Engineer: What is the target?

Analyst: A Staphylococcus transcriptional regulator of the SarA/Rot family, possibly a single domain of it. The binder is a nanobody, and all structures and judgements of binding here are computed, not measured.

Engineer: These are the sequences, each numbered sequentially, with no antibody scheme.

Target: MNHTEKKIISELKKRHNLKLNDILFLHHLKTTDSRRISLHKVKQSIDFSLMEIHKSLTALTENGIIGKERSTEDERKVFITITDEQEEKMTEVLENFKILIKDTIQS

Starting nanobody: QVQLVESGGGLVQAGGSLRLSCAASGRISDSDLSGWFRQAPGKEREFVAVVFGPGILIDYAHSVKGRFTISRDNAKNTVYLQMNSLKPEDTAVYYCAVRPLASGSDARFYWGQGTQVTVSS

Where is the site?

Analyst: Mainly on a helical, largely hydrophobic surface that includes the target's L20, L24, F97, I101 and I105. Each mutant is compared with the parent, the best design so far.

Engineer: Does G53R/R108K weaken the interaction?

Analyst: Yes, it is predicted to. G53 in CDR2 only grazes target L24, and R108 in CDR3 has no consistent contact. The mutant has no reliable pose, so neither mutation can be singled out.

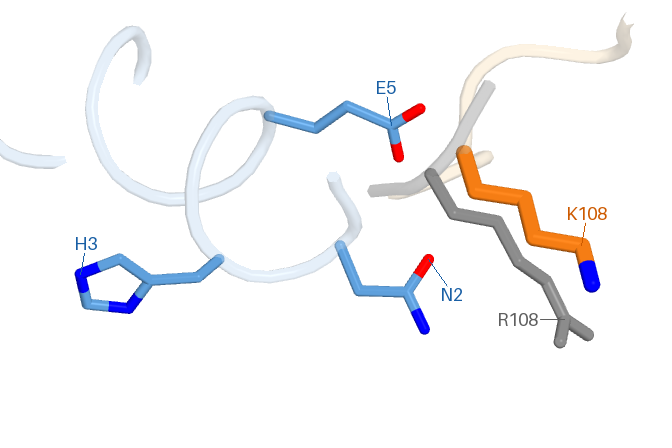
R108K near target N2, H3 and E5, with the old side chain gray, the new one orange and target residues blue. Each close-up shows one of several predicted models, with close polar atoms joined by dashes; the text goes by what most predictions agree on, which may be fewer bonds.

Engineer: Is binding preserved, improved or reduced after L57Y?

Analyst: Preserved, in the prediction, and the parent stays. In CDR2, tyrosine keeps leucine's contacts with target K98, I101 and K102 and adds I105. Binder D30 gains packing, but L33 and D59 lose some, so the changes may cancel.

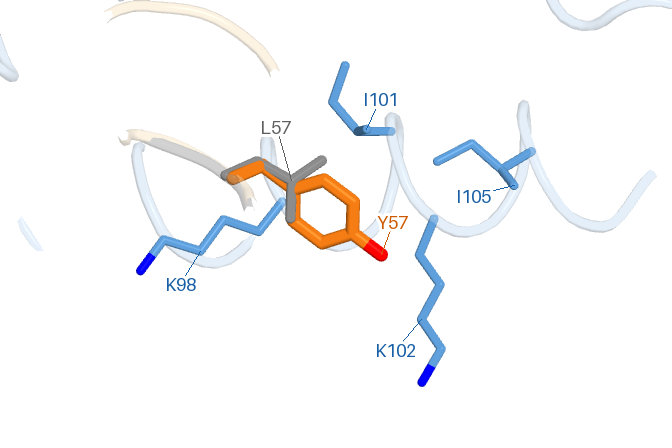
L57Y with target K98, I101, K102 and I105.

Engineer: Does S31N/L33F weaken or strengthen the association?

Analyst: It greatly weakens the predicted association, leaving no dependable pose. In CDR1, S31 skims target L20, N21 and L24, while L33 rests on I101 and I105. A ring might crowd those isoleucines, but both residues change together.

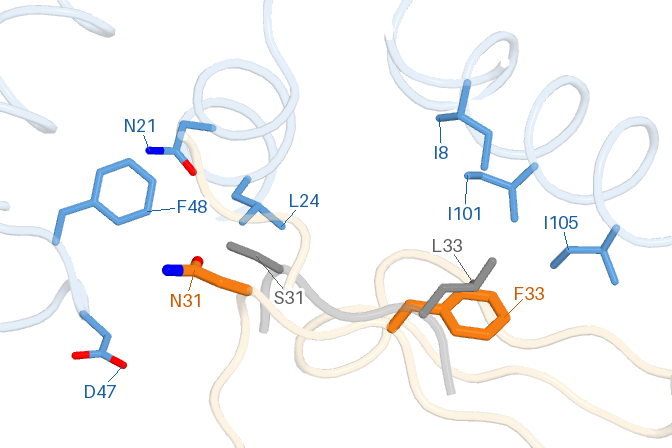
S31N/L33F with target N21, L24, I101 and I105.

Engineer: What is the verdict on V50Y?

Analyst: Very unfavourable; predicted binding falls sharply. V50 in CDR2 sits against target I105, and the tyrosine mutant cannot be placed with confidence. The space probably suits only a small side chain.

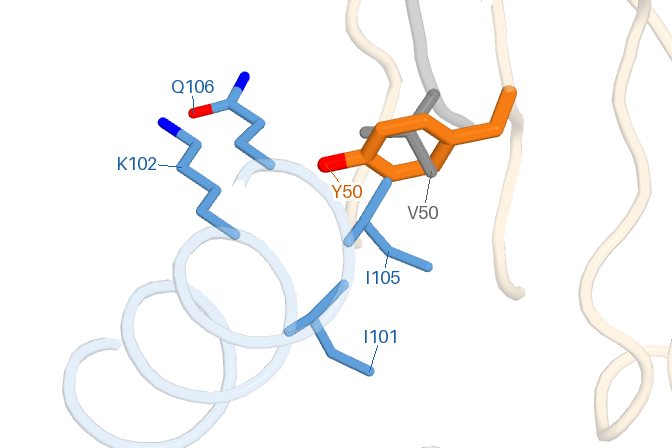
V50Y with target I101, K102, I105 and Q106.

Engineer: Does I56T weaken the interaction?

Analyst: Yes, severely, with no convincing pose predicted. I56 in CDR2 lies against target L24, H27 and F97. Threonine is smaller and brings a hydroxyl, likely a poor match for that mostly nonpolar patch.

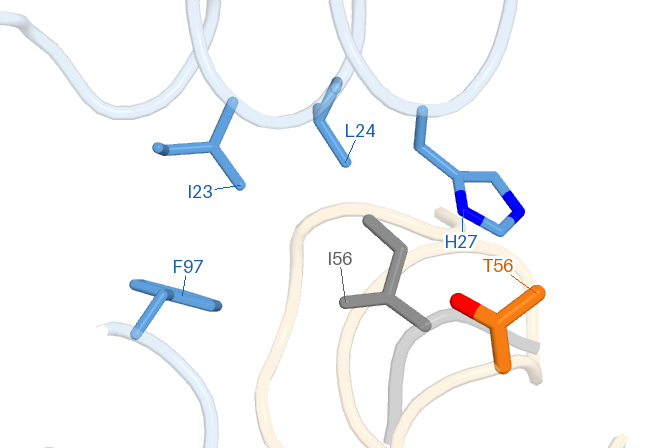
I56T laid onto the parent's pose, with target I23, L24, H27 and F97.

Engineer: How does binding fare after L33F/L101M?

Analyst: Predicted binding is greatly reduced, and the pose is uncertain. In the parent, L33 meets target I101 and I105, and CDR3's L101 meets target I8 and L20. Two poor mutants share L33F, which makes it suspect without isolating it.

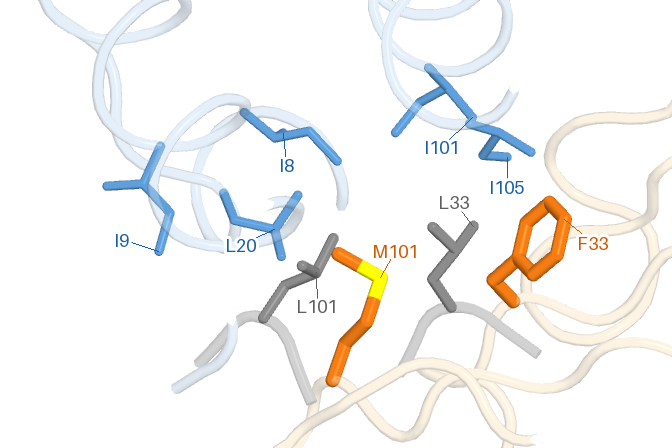
L33F/L101M with target I8, I9, L20, I101 and I105.

Engineer: Does D30G weaken or strengthen the association?

Analyst: It strengthens it in the model and becomes the parent. Either residue at this CDR1 position merely brushes target L24, so local contacts don't explain the gain. The pose shifts, perhaps through glycine's flexibility: binder I58 gains target K98, I101 and K102, while binder F47, I56 and L57 lose some packing.

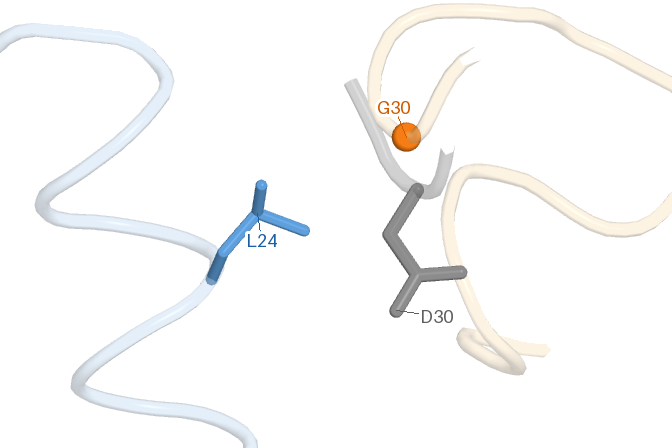
D30G with target L24.

Engineer: What verdict would you give R99L/F109W?

Analyst: Unfavourable; predicted binding goes down. In CDR3, leucine packs against target T4 and E5 where arginine made only glancing contacts, and tryptophan, like phenylalanine, hardly reaches I105. Binder F47 regains I105, but I58 loses its packing, which may outweigh the gains.

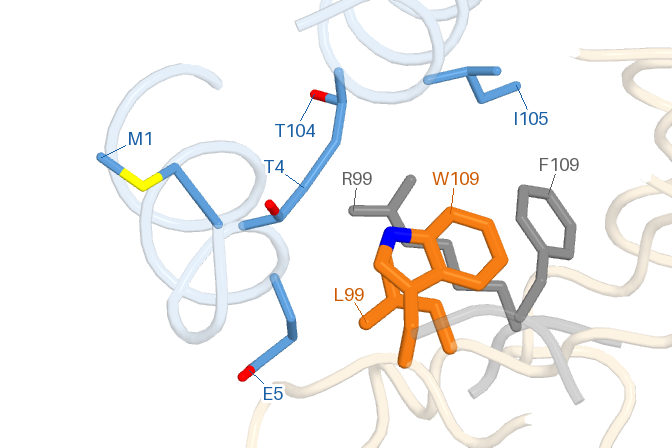
R99L/F109W with target M1, T4, E5, T104 and I105.

Engineer: Does L57Y weaken the interaction on this parent?

Analyst: Yes, here it is predicted to. Leucine now only grazes target K98, whereas tyrosine covers K98, I101, K102 and I105. Binder I56 gains target L24, but I58 loses K98, I101 and K102. Tyrosine seems to take over its neighbour's surface rather than add much.

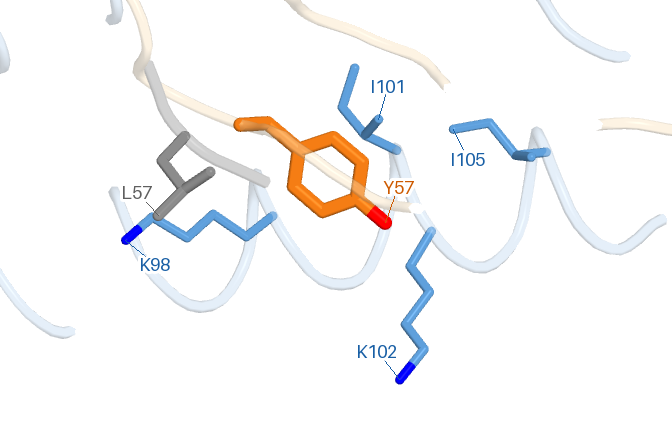
L57Y with target K98, I101, K102 and I105.

Engineer: Is binding preserved, improved or reduced after L101F?

Analyst: Sharply reduced in the prediction, with no trustworthy pose. Binder L101 rests on target I8, and a rigid ring may be too bulky there.

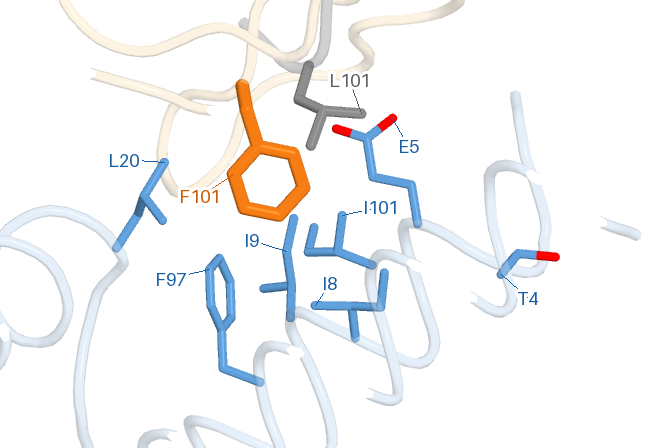
L101F with target I8, I9, L20, F97 and I101.

Engineer: Does G30D/I56L weaken or strengthen the association?

Analyst: It is predicted to strengthen it, giving a new parent. Position 30 still barely meets target L24, while L56 keeps H27 and K98 and adds F97. The pose shifts: I58 loses its contacts, framework F37 and F47 pack against target I105, and P54's backbone hydrogen-bonds to target H27. With D30 restored, only I56L separates this design from the start, so leucine earns the gain over that design, perhaps through better-placed branching.

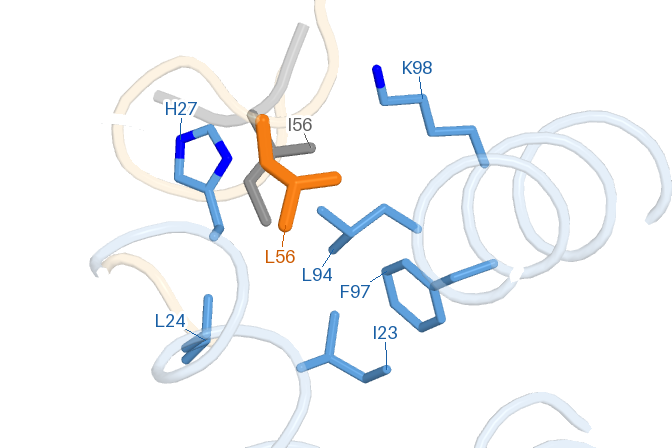
I56L with target L24, H27, F97 and K98.

Engineer: What is the verdict on L56G/F109L?

Analyst: Strongly unfavourable; predicted binding plunges and the pose is different. Glycine trades packing on target H27, F97 and K98 for a backbone hydrogen bond to H27. Position 109 gives up its packing and backbone hydrogen bond with target E5 and meets I105 instead. Either change could be responsible.

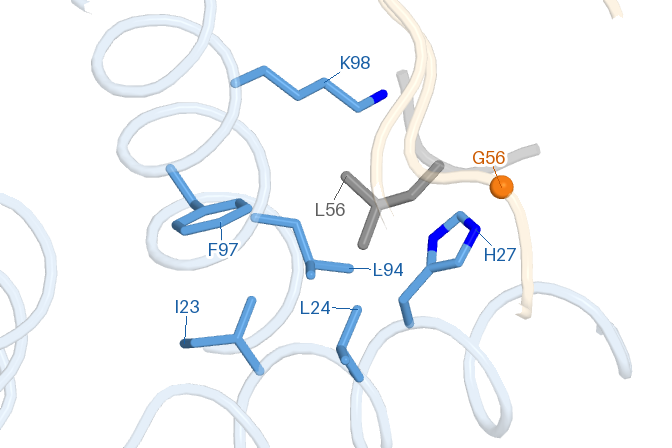
L56G with target L24, H27, F97 and K98.

Engineer: Does D106S weaken the interaction?

Analyst: Yes, according to the prediction. D106 in CDR3 nestles against target K7, I8 and I9, hydrogen-bonding to the backbone of I8, I9 and S10 and to S10's side chain. Serine holds no lasting contact, and binder F37 and R99 lose packing too. The carboxylate probably caps the exposed backbone NH groups where this helix begins.

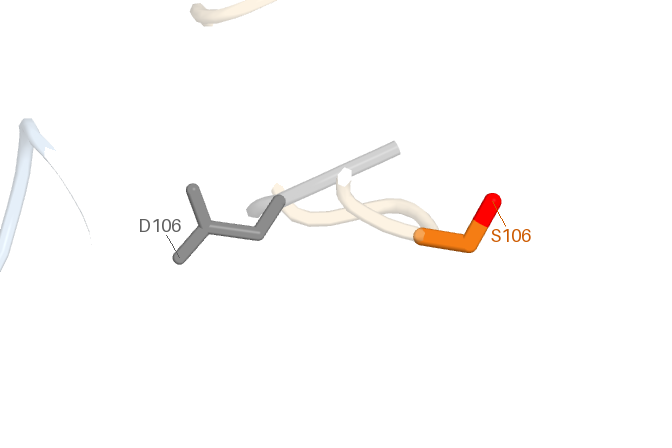
D106S, with the parent laid onto the new pose and no target residue close enough to draw.

Engineer: Is binding preserved, improved or reduced after L33I?

Analyst: Improved, in the model, and L33I is carried forward. Both side chains rest on target I101, and binder L56 loses its contact with target F97, so the contacts don't account for the gain.

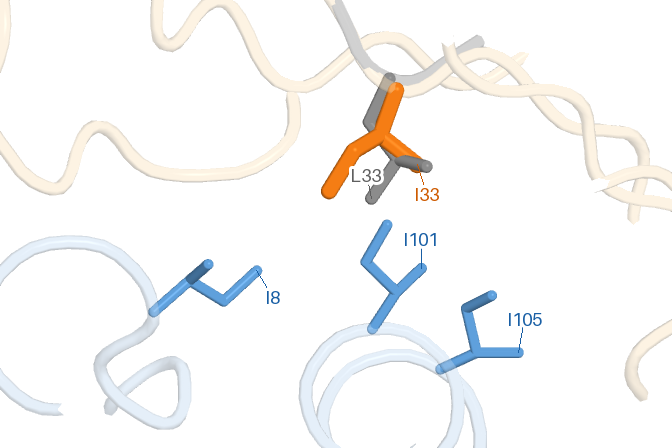
L33I with target I8, I101 and I105.

Engineer: Does G53D/D106N weaken or strengthen the association?

Analyst: It weakens the predicted association drastically, and no clear pose emerges. It places a charge where G53 skims target L24 and removes one where D106 bonds to the backbone of target I8, I9 and S10. The pair alone cannot show which matters.

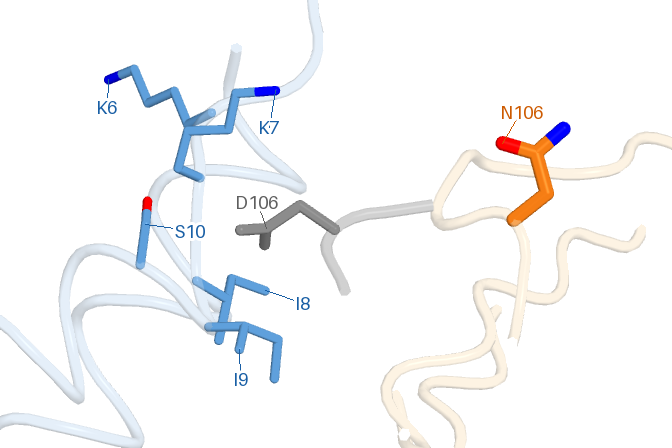
D106N laid onto the parent's pose, with target K6, K7, I8, I9 and S10.

Engineer: What verdict would you give D106N alone?

Analyst: Very unfavourable; predicted binding drops steeply even without G53D. Asparagine keeps none of aspartate's contacts, while binder L101 loses target I9 and F109 loses target E5. Its shape resembles aspartate's, so, as with serine, the missing carboxylate is the likely cause.

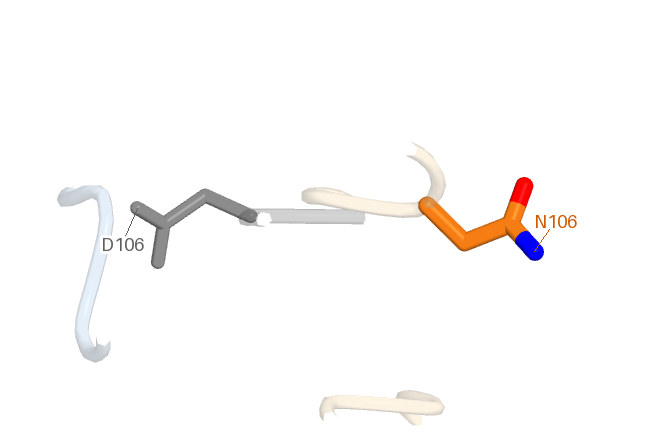
D106N, with the parent laid onto the new pose and no target residue close enough to draw.

Engineer: Does R108Y weaken the interaction?

Analyst: No, the predicted interaction is essentially unaffected, and the parent stays. Arginine hardly reaches target E5, whereas tyrosine packs against T4 and E5, and binder F109 gains target I105. Extra contact at this edge apparently adds little.

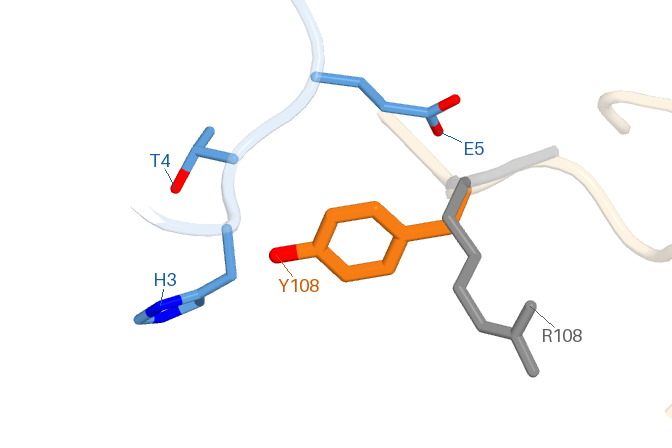
R108Y with target H3, T4 and E5.

Engineer: Which design comes out best?

Analyst: The one carrying L33I/I56L, predicted to bind far better than the start, with a confidently modelled interface.

Final nanobody: QVQLVESGGGLVQAGGSLRLSCAASGRISDSDISGWFRQAPGKEREFVAVVFGPGLLIDYAHSVKGRFTISRDNAKNTVYLQMNSLKPEDTAVYYCAVRPLASGSDARFYWGQGTQVTVSS

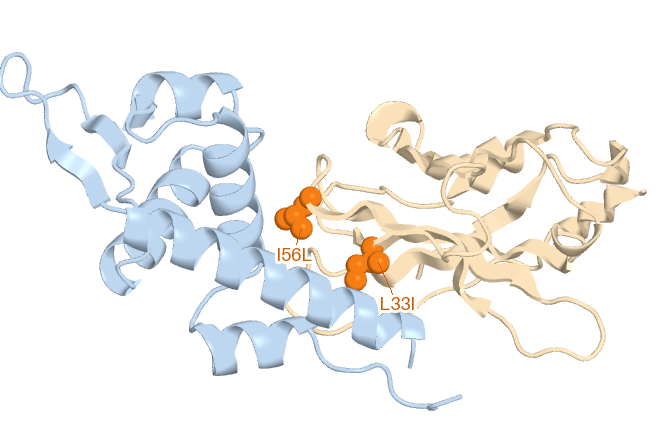
The whole final complex, with the target pale blue, the binder pale orange and the side chains that differ from the start as orange spheres.

Engineer: What does this target want from a binder?

Analyst: The predictions favour closely fitted hydrophobic side chains across its helices: isoleucine at binder 33 against target I101, leucine at 56 against H27 and K98, leucine at 57 against K98 and I101, and leucine at 101 against I8 and I9. Binder F37, F47 and V50 surround target I105, and F52 covers L20, L24, F97 and I101.

They also favour aspartate at binder 106, bonded to the backbone of target I8, I9 and S10. Other polar contacts in the best design, not tested singly, are binder D59's salt bridge to K102, R99's hydrogen bonds to K6 and T104, and backbone bonds from P54 to H27 and F109 to E5.

The predictions argue against aromatic rings at binder 50 and 101, and possibly 33, against threonine at 56, and against serine or asparagine at 106. Tyrosine at 57 or 108 touches more of the target without improving predicted binding, so fit appears to matter more than size.